Notes on a minibinder for a Neorickettsia HigA2-like domain

A glutamate sits on a helix of the target, with leucines and basic side chains close by in the sequence. It belongs to the site studied here, on a HigA2-like helix-turn-helix domain-containing protein from Neorickettsia. The binder is a helical miniprotein of 94 residues. Every structure and binding change below is a computed prediction, and none is an experimental observation.

Target: MLKDIVRDDKISEGGEYVDVDRFSISDPSQLSDVRSILVKRISQIIAYNNWSQKYAASLLKIDQPKVSQIKSFKTEGFSLERLLKFFILLGWKVDVRLTK

Starting binder: SEAEESSEELIDAALDLMAALLDDDEKATKKARKEMLKAVAKFLKYNEPSEAKKLEKRAYKKAKKRGFDISEDAFYNLFNALVVIFMLEYERQQ

Here is the predicted structure of the unmutated complex.
Amino acid sequence: MLKDIVRDDKISEGGEYVDVDRFSISDPSQLSDVRSILVKRISQIIAYNNWSQKYAASLLKIDQPKVSQIKSFKTEGFSLERLLKFFILLGWKVDVRLTK
Amino acid sequence: SEAEESSEELIDAALDLMAALLDDDEKATKKARKEMLKAVAKFLKYNEPSEAKKLEKRAYKKAKKRGFDISEDAFYNLFNALVVIFMLEYERQQ
């Protein structure tokens, strides 16, 4: 099964995010890799902005222990739908497509 | 019709899942995920996958009535992304 997931993020002066991050899923086992990539990206965003764990928790609408898990790159507690919620709350536009 | 009934069920399941996610309610999310997979399975029996995007404005109207704390654009983005990822999960389980 071949699937493409396209993530666009933007980081710029003035607090906007500018970035291009793309990956494709062609094998169901690759889904755990996608979650790991997304967790790492969220951790990088928190670090880049120098947010406290308390402030990051308020932005993501989660508690601080879950922020600590993200900073430790743990994926077991983070379904794809939760990770997409996080990016959307951070102001990212998420585009998920089914392609032939 | 079955197509319209399955569309309404998909909307309701998606709203329940979104509410649970926005509240960070793990127990509600676990329940809503199961219902979302059931709704997707039924929707795909009667509709093409692309028909789901046509539901976004109806879903948003319901979300506003339920008091969702999310912008219109963020709602469309999350709603459509969730529908697609659950269609992928349904296909994976087949």

The glutamate is target E81. In the starting model, binder L21, L22, D24, E26 and R33 gather around it and around target I62, K66, R82 and K85. The binder's fourth helix runs across target L80, E81, L84 and I88 and along the loop bearing V94, V96 and L98. Swaps are always in the binder, and each mutant is made from and compared with the working design, the best so far.

If the binder undergoes L21I/L22F/L78V, its complex is predicted to form far less readily. Binder L21 ordinarily rests against target E81 and R82, L22 against target K85, and L78 against target I88. The mutant cannot be placed reliably. All three positions stay hydrophobic, so shape may be the problem, but no single swap can be blamed.

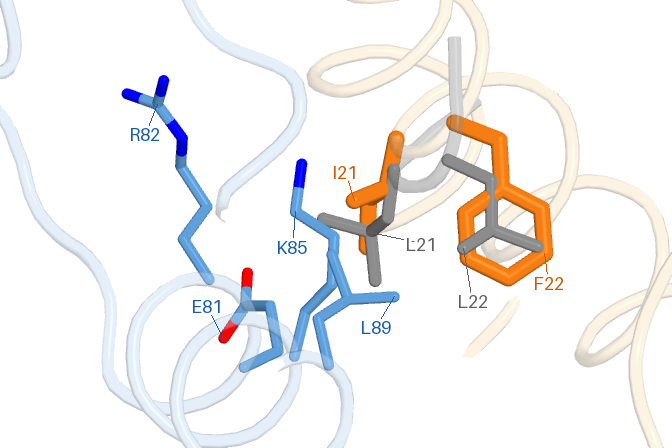
L21I and L22F overlaid on the earlier pose near target E81, R82, K85 and L89, with old side chains gray, new ones orange and target residues blue. In every panel, a dashed line is a polar contact in that particular model; some don't hold up in repeat predictions, and the text doesn't count them.

Introduced into the working design, I85H produces little net change in predicted binding. Binder I85 lies against target L80, E81 and L84. Histidine keeps the leucine contacts and hydrogen-bonds to the glutamate. Elsewhere, binder L22 reaches target K61, binder V84 loses target L98, and binder D24 leans on target K66 while approaching the like-charged target D63. Gains and losses plausibly cancel, and isoleucine stays.

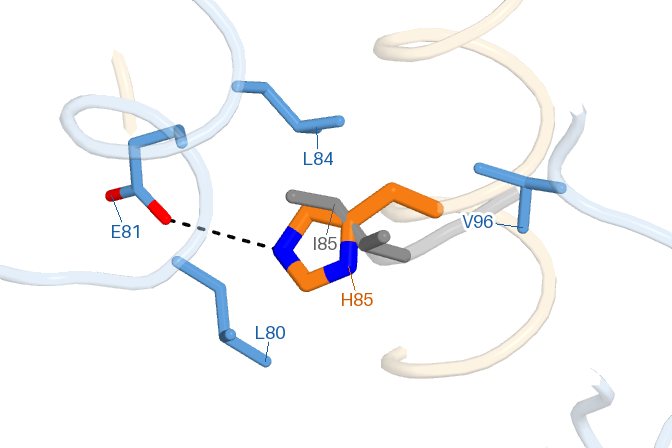
I85H with target L80, E81, L84 and V96.

The L82P mutant is thought to leave the binder much less able to bind. Binder L82 touches target E81 from within the fourth helix, and with proline the model finds no dependable arrangement. Proline lacks the backbone NH that a helix needs, so it probably distorts the segment carrying much of the interface.

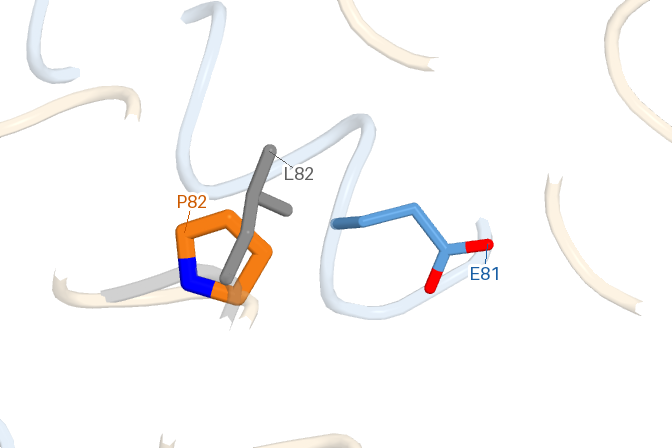
L82P superposed on the earlier pose, beside target E81.

Per the model, E26L/R33E/L82P probably impairs recognition of the target severely. Binder E26 gives up the charge that pairs with target K66 and R82, and binder R33, a salt-bridge partner of target E81, becomes an acid that could repel it. No trustworthy complex emerges. L82P does as much alone, so the cost of the charge swaps is unknown.

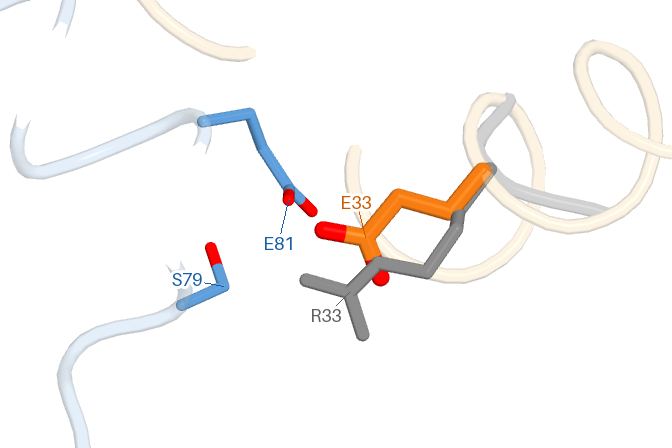
R33E set onto the earlier pose, near target S79 and E81.

For D24K/A74W/I85Y, the computed call is much worse. Binder D24, in a loop, touches target I62 and forms salt bridges with target K66 and R82, so lysine would face its own charge. Binder A74, which only grazes target I88, and I85, beside target L80, E81 and L84, both become bulky aromatics. The mutant's position is unresolved, and repulsion, crowding or both could be responsible.

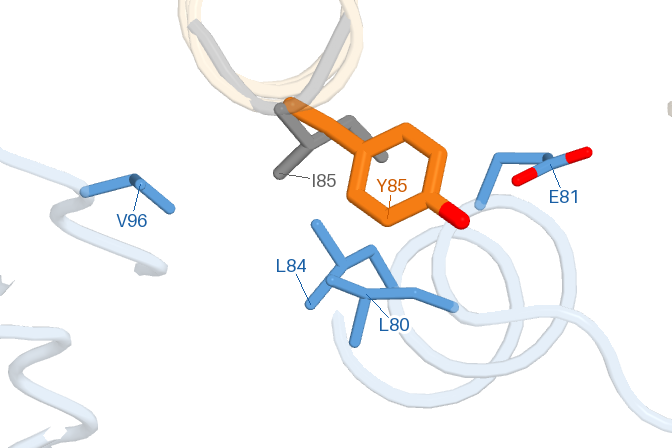
I85Y overlaid on the earlier pose among target L80, E81, L84 and V96.

With N77D, the complex is expected to form far less readily. Binder N77, on the fourth helix, sits against target I88 and V94 and hydrogen-bonds to the V94 backbone. Aspartate is nearly the same shape, yet gives no reliable placement. A likely reading is that the amide donates to a backbone carbonyl, which a carboxylate cannot do.

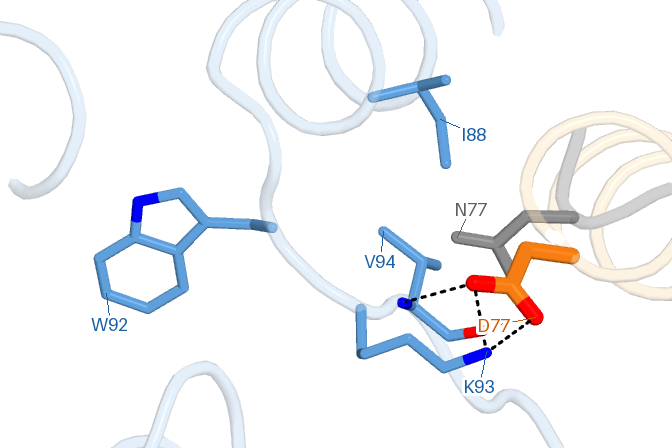
N77D with target I88, W92, K93 and V94.

In the working design, R33Y/L78E/L88E produces a large loss in modelled binding. Binder R33 can no longer form its salt bridge with target E81, and acids replace binder L78 and L88, which meet target I88 and L98 respectively. The model settles on no convincing complex. Charges against hydrophobic partners are probably costly, though the three effects cannot be separated here.

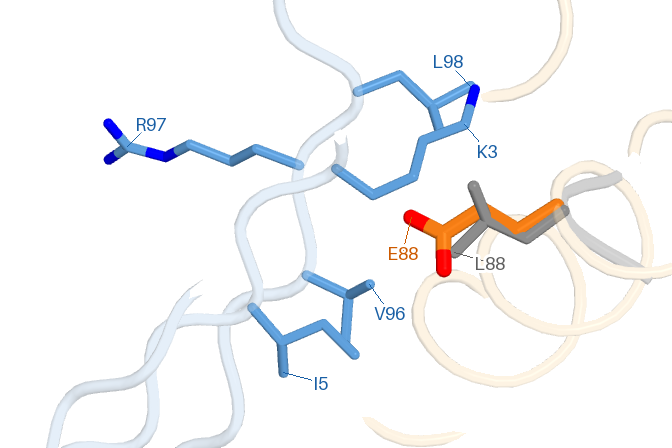
L88E superposed on the earlier pose near target K3, I5, V96, R97 and L98.

L78E alone is thought to leave the binder far less able to bind. The leucine's contact with target I88 gives way to an undefined binding mode. Covering that isoleucine would force a carboxylate to shed water for little return. This swap could by itself account for the preceding result.

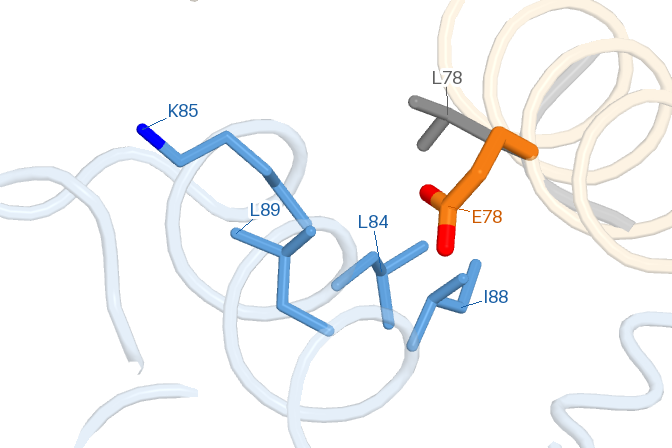
L78E set onto the earlier pose beside target L84, K85, I88 and L89.

According to the model, L78I probably impairs recognition severely. Isoleucine is as large and as hydrophobic as the leucine facing target I88, yet this mutant also lacks a credible placement. Its branch lies next to the backbone, which may put bulk in the wrong place and suit the helix less well. Hydrophobicity alone seems insufficient at binder position 78.

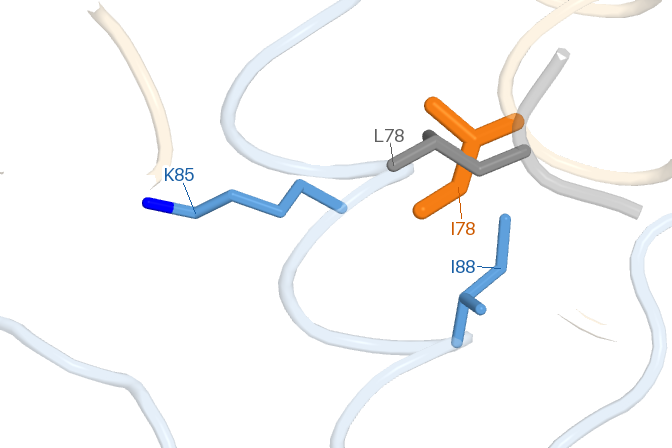
L78I with target K85 and I88.

The predicted call on L22I is much worse. Binder L22, on the first helix, lies against target K85, whereas isoleucine only brushes target K61 and K85. The long hydrocarbon stem of lysine offers a surface to nonpolar side chains, and the earlier branch of isoleucine seems to cover it poorly.

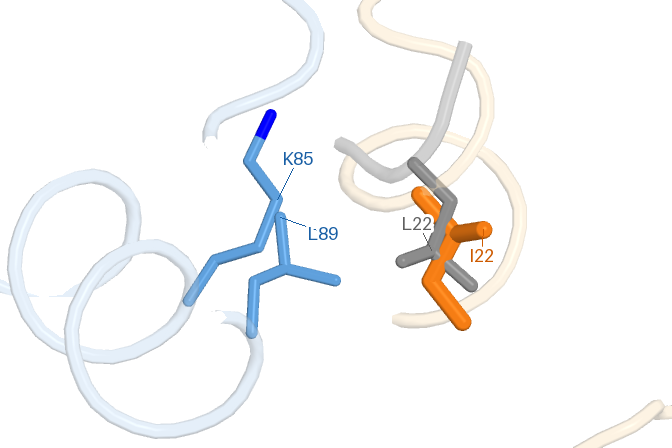
L22I with target K85 and L89.

If the binder undergoes L21Q, the complex is predicted to form far less readily. Binder L21 nestles against target E81 and R82, while its backbone hydrogen-bonds to target K85. Glutamine might seem to suit these charged neighbours, but yields no dependable complex. Leucine's compact, branched shape may be what fits against their stems.

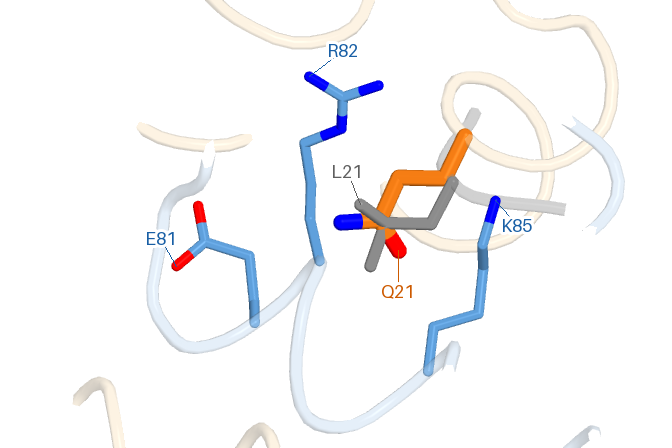
L21Q overlaid on the earlier pose near target E81, R82 and K85.

Introduced into the working design, N77V produces a steep loss in computed binding. Valine could in principle touch target I88 and V94 as binder N77 does, but its side chain cannot hydrogen-bond to the V94 backbone, and its placement is uncertain. Aspartate and valine both lack the amide donor, which suggests that this bond helps anchor the helix.

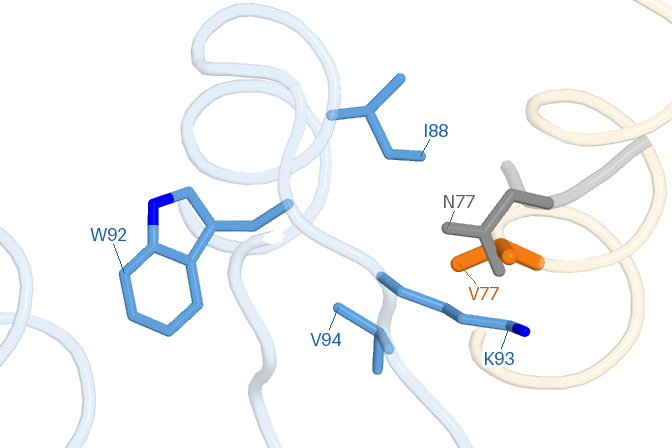
N77V with target I88, W92, K93 and V94.

The L88I mutant is thought to leave the binder better able to bind. At this position, late in the fourth helix, both leucine and isoleucine meet target L98. Farther away, binder L22 gains contact with target K61. A small change in seating is possible, but the contacts do not clearly explain the gain. L88I enters the working design.

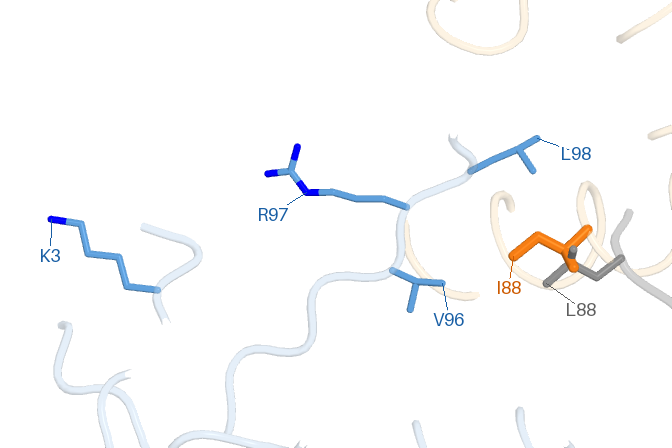
L88I with target K3, V96, R97 and L98.

Per the model, V84A probably leaves recognition about intact. Binder V84 touches target V96 in the working design, and the smaller alanine still does. The helix apparently passes close enough to the target loop for a methyl group to serve. With no clear gain, valine is retained.

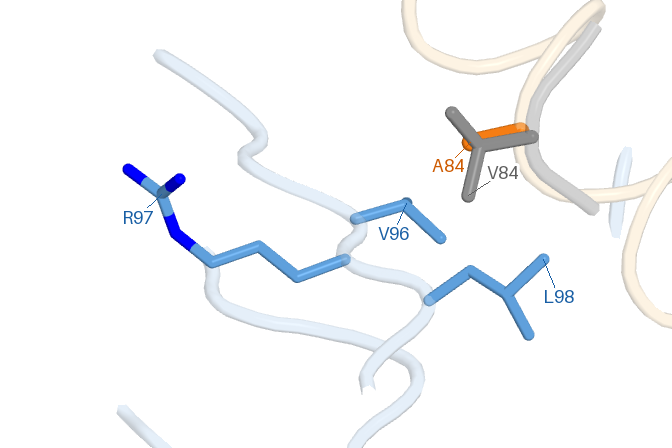
V84A with target V96, R97 and L98.

For L22M/R33Y/L78P, the modelled call is much worse. By now binder L22 meets target K61, K85 and L89, binder R33 still pairs with target E81, and binder L78 touches target K85 and I88. The mutant has no well-defined position. Proline within the fourth helix is a natural suspect, but the lost charge and reshaped position 22 may contribute.

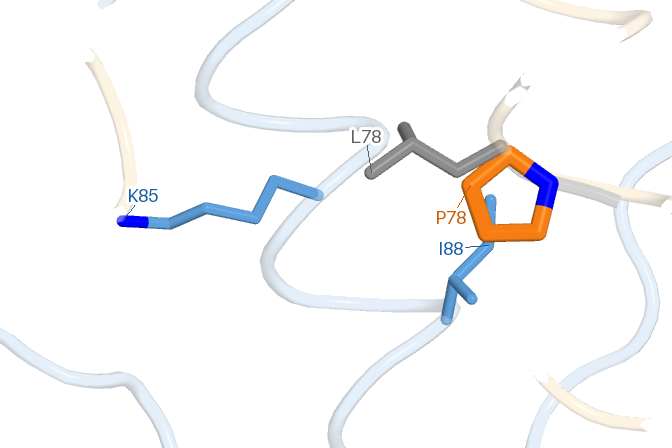
L78P superposed on the earlier pose beside target K85 and I88.

With L22H/D24P/F86L, the complex is expected to form far less readily. Binder position 22 turns polar beside target K61, K85 and L89. Binder D24 loses the acid that pairs with target K66 and R82, and binder F86 loses the ring lying against target E81. No reliable arrangement remains, and the damage cannot be assigned to one swap.

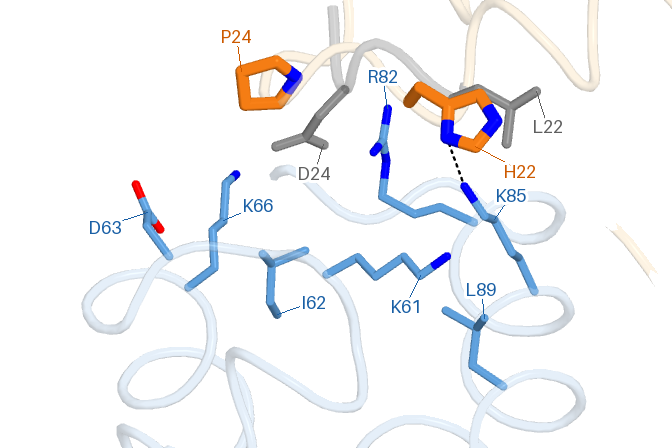
D24P and L22H with target K61, I62, D63, K66, R82, K85 and L89.

In the working design, L21M produces a large loss in predicted binding. Methionine keeps the contact with target E81 and the backbone hydrogen bond to target K85, but rests against K85 in place of R82. The binder shifts, parting its L22 from target K85 and its N77 from target K93. Like glutamine, methionine is longer and more flexible than leucine, so the exact shape here may set how the whole binder sits.

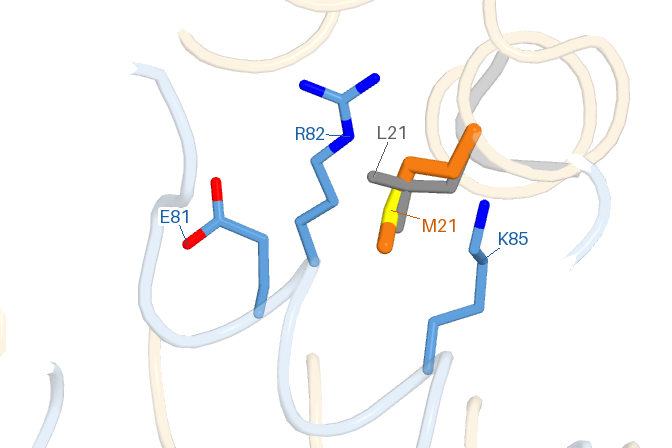
L21M with target E81, R82 and K85.

The I70L/V84T/I85L mutant is thought to leave the binder better able to bind. Binder position 70, in a loop, goes from no steady contact to a light touch on target L89. Binder T84 keeps target V96 and adds R97. Binder L85 holds target L80 and E81 but loses the isoleucine's contacts with target L84 and V96. These mixed changes do not reveal which swap helps, and all three are carried forward.

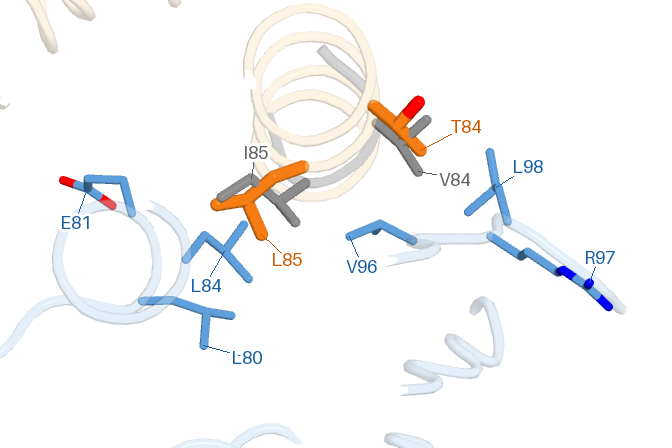
I85L and V84T with target L80, E81, L84, V96, R97 and L98.

Per the model, L78F probably enhances recognition. Binder L78 touches only target I88 in the working design, while phenylalanine spans target L84, K85 and I88. Binder A81, L82 and L85 also close onto target L84, although binder L22 leaves target K85 and binder L85 leaves target E81. The ring seems to fill space that leucine leaves open, adding nonpolar reach without the early branch of isoleucine. The swap is kept.

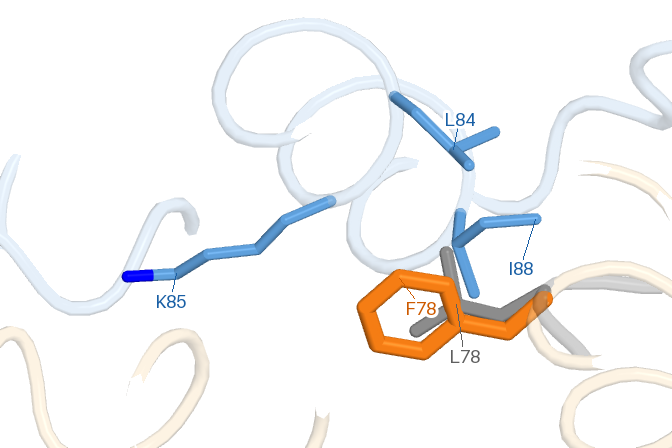
L78F with target L84, K85 and I88.

The best design overall carries I70L/L78F/V84T/I85L/L88I. It is predicted to bind far better than the starting binder, and its interface is modelled with confidence.

Final binder: SEAEESSEELIDAALDLMAALLDDDEKATKKARKEMLKAVAKFLKYNEPSEAKKLEKRAYKKAKKRGFDLSEDAFYNFFNALVTLFMIEYERQQ

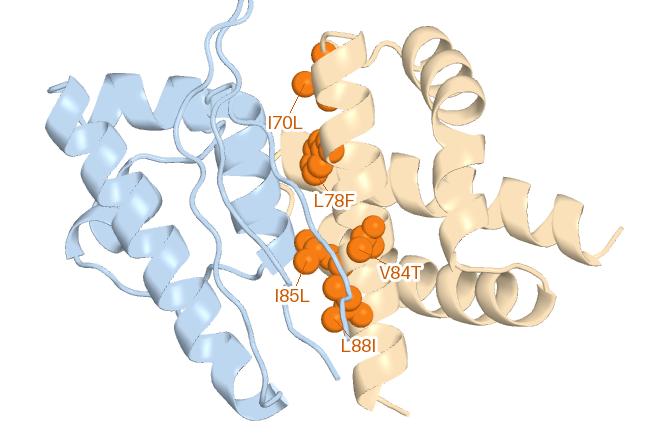
The final complex, with the target pale blue, the binder pale orange and side chains that differ from the start as orange spheres.

For this target, the predictions favor broad nonpolar cover over target L80, L84 and I88, supplied by the binder's fourth helix. Phenylalanine is the best residue tried at binder position 78, supported by binder A81, L82 and L85 around target L84. Binder position 77 favors asparagine, with its hydrogen bond to the target V94 backbone. Positions 84 and 85 look more forgiving, accepting alanine and histidine respectively, while isoleucine at binder position 88 is preferred to leucine and ends up against target L2 and L98.

On the binder's first helix, the models favor leucine at both 21 and 22. The final complex also keeps binder D24 and E26 paired with target K66 and R82, and binder R33 and F86 beside target E81. These four are changed only alongside other swaps, so their individual worth is less certain.

The predictions argue against proline in the fourth helix, an acid at binder position 77 or 78, valine at 77, isoleucine at 22 or 78, and glutamine or methionine at 21. Even among hydrophobic side chains of equal size, the preferred shape depends on the position.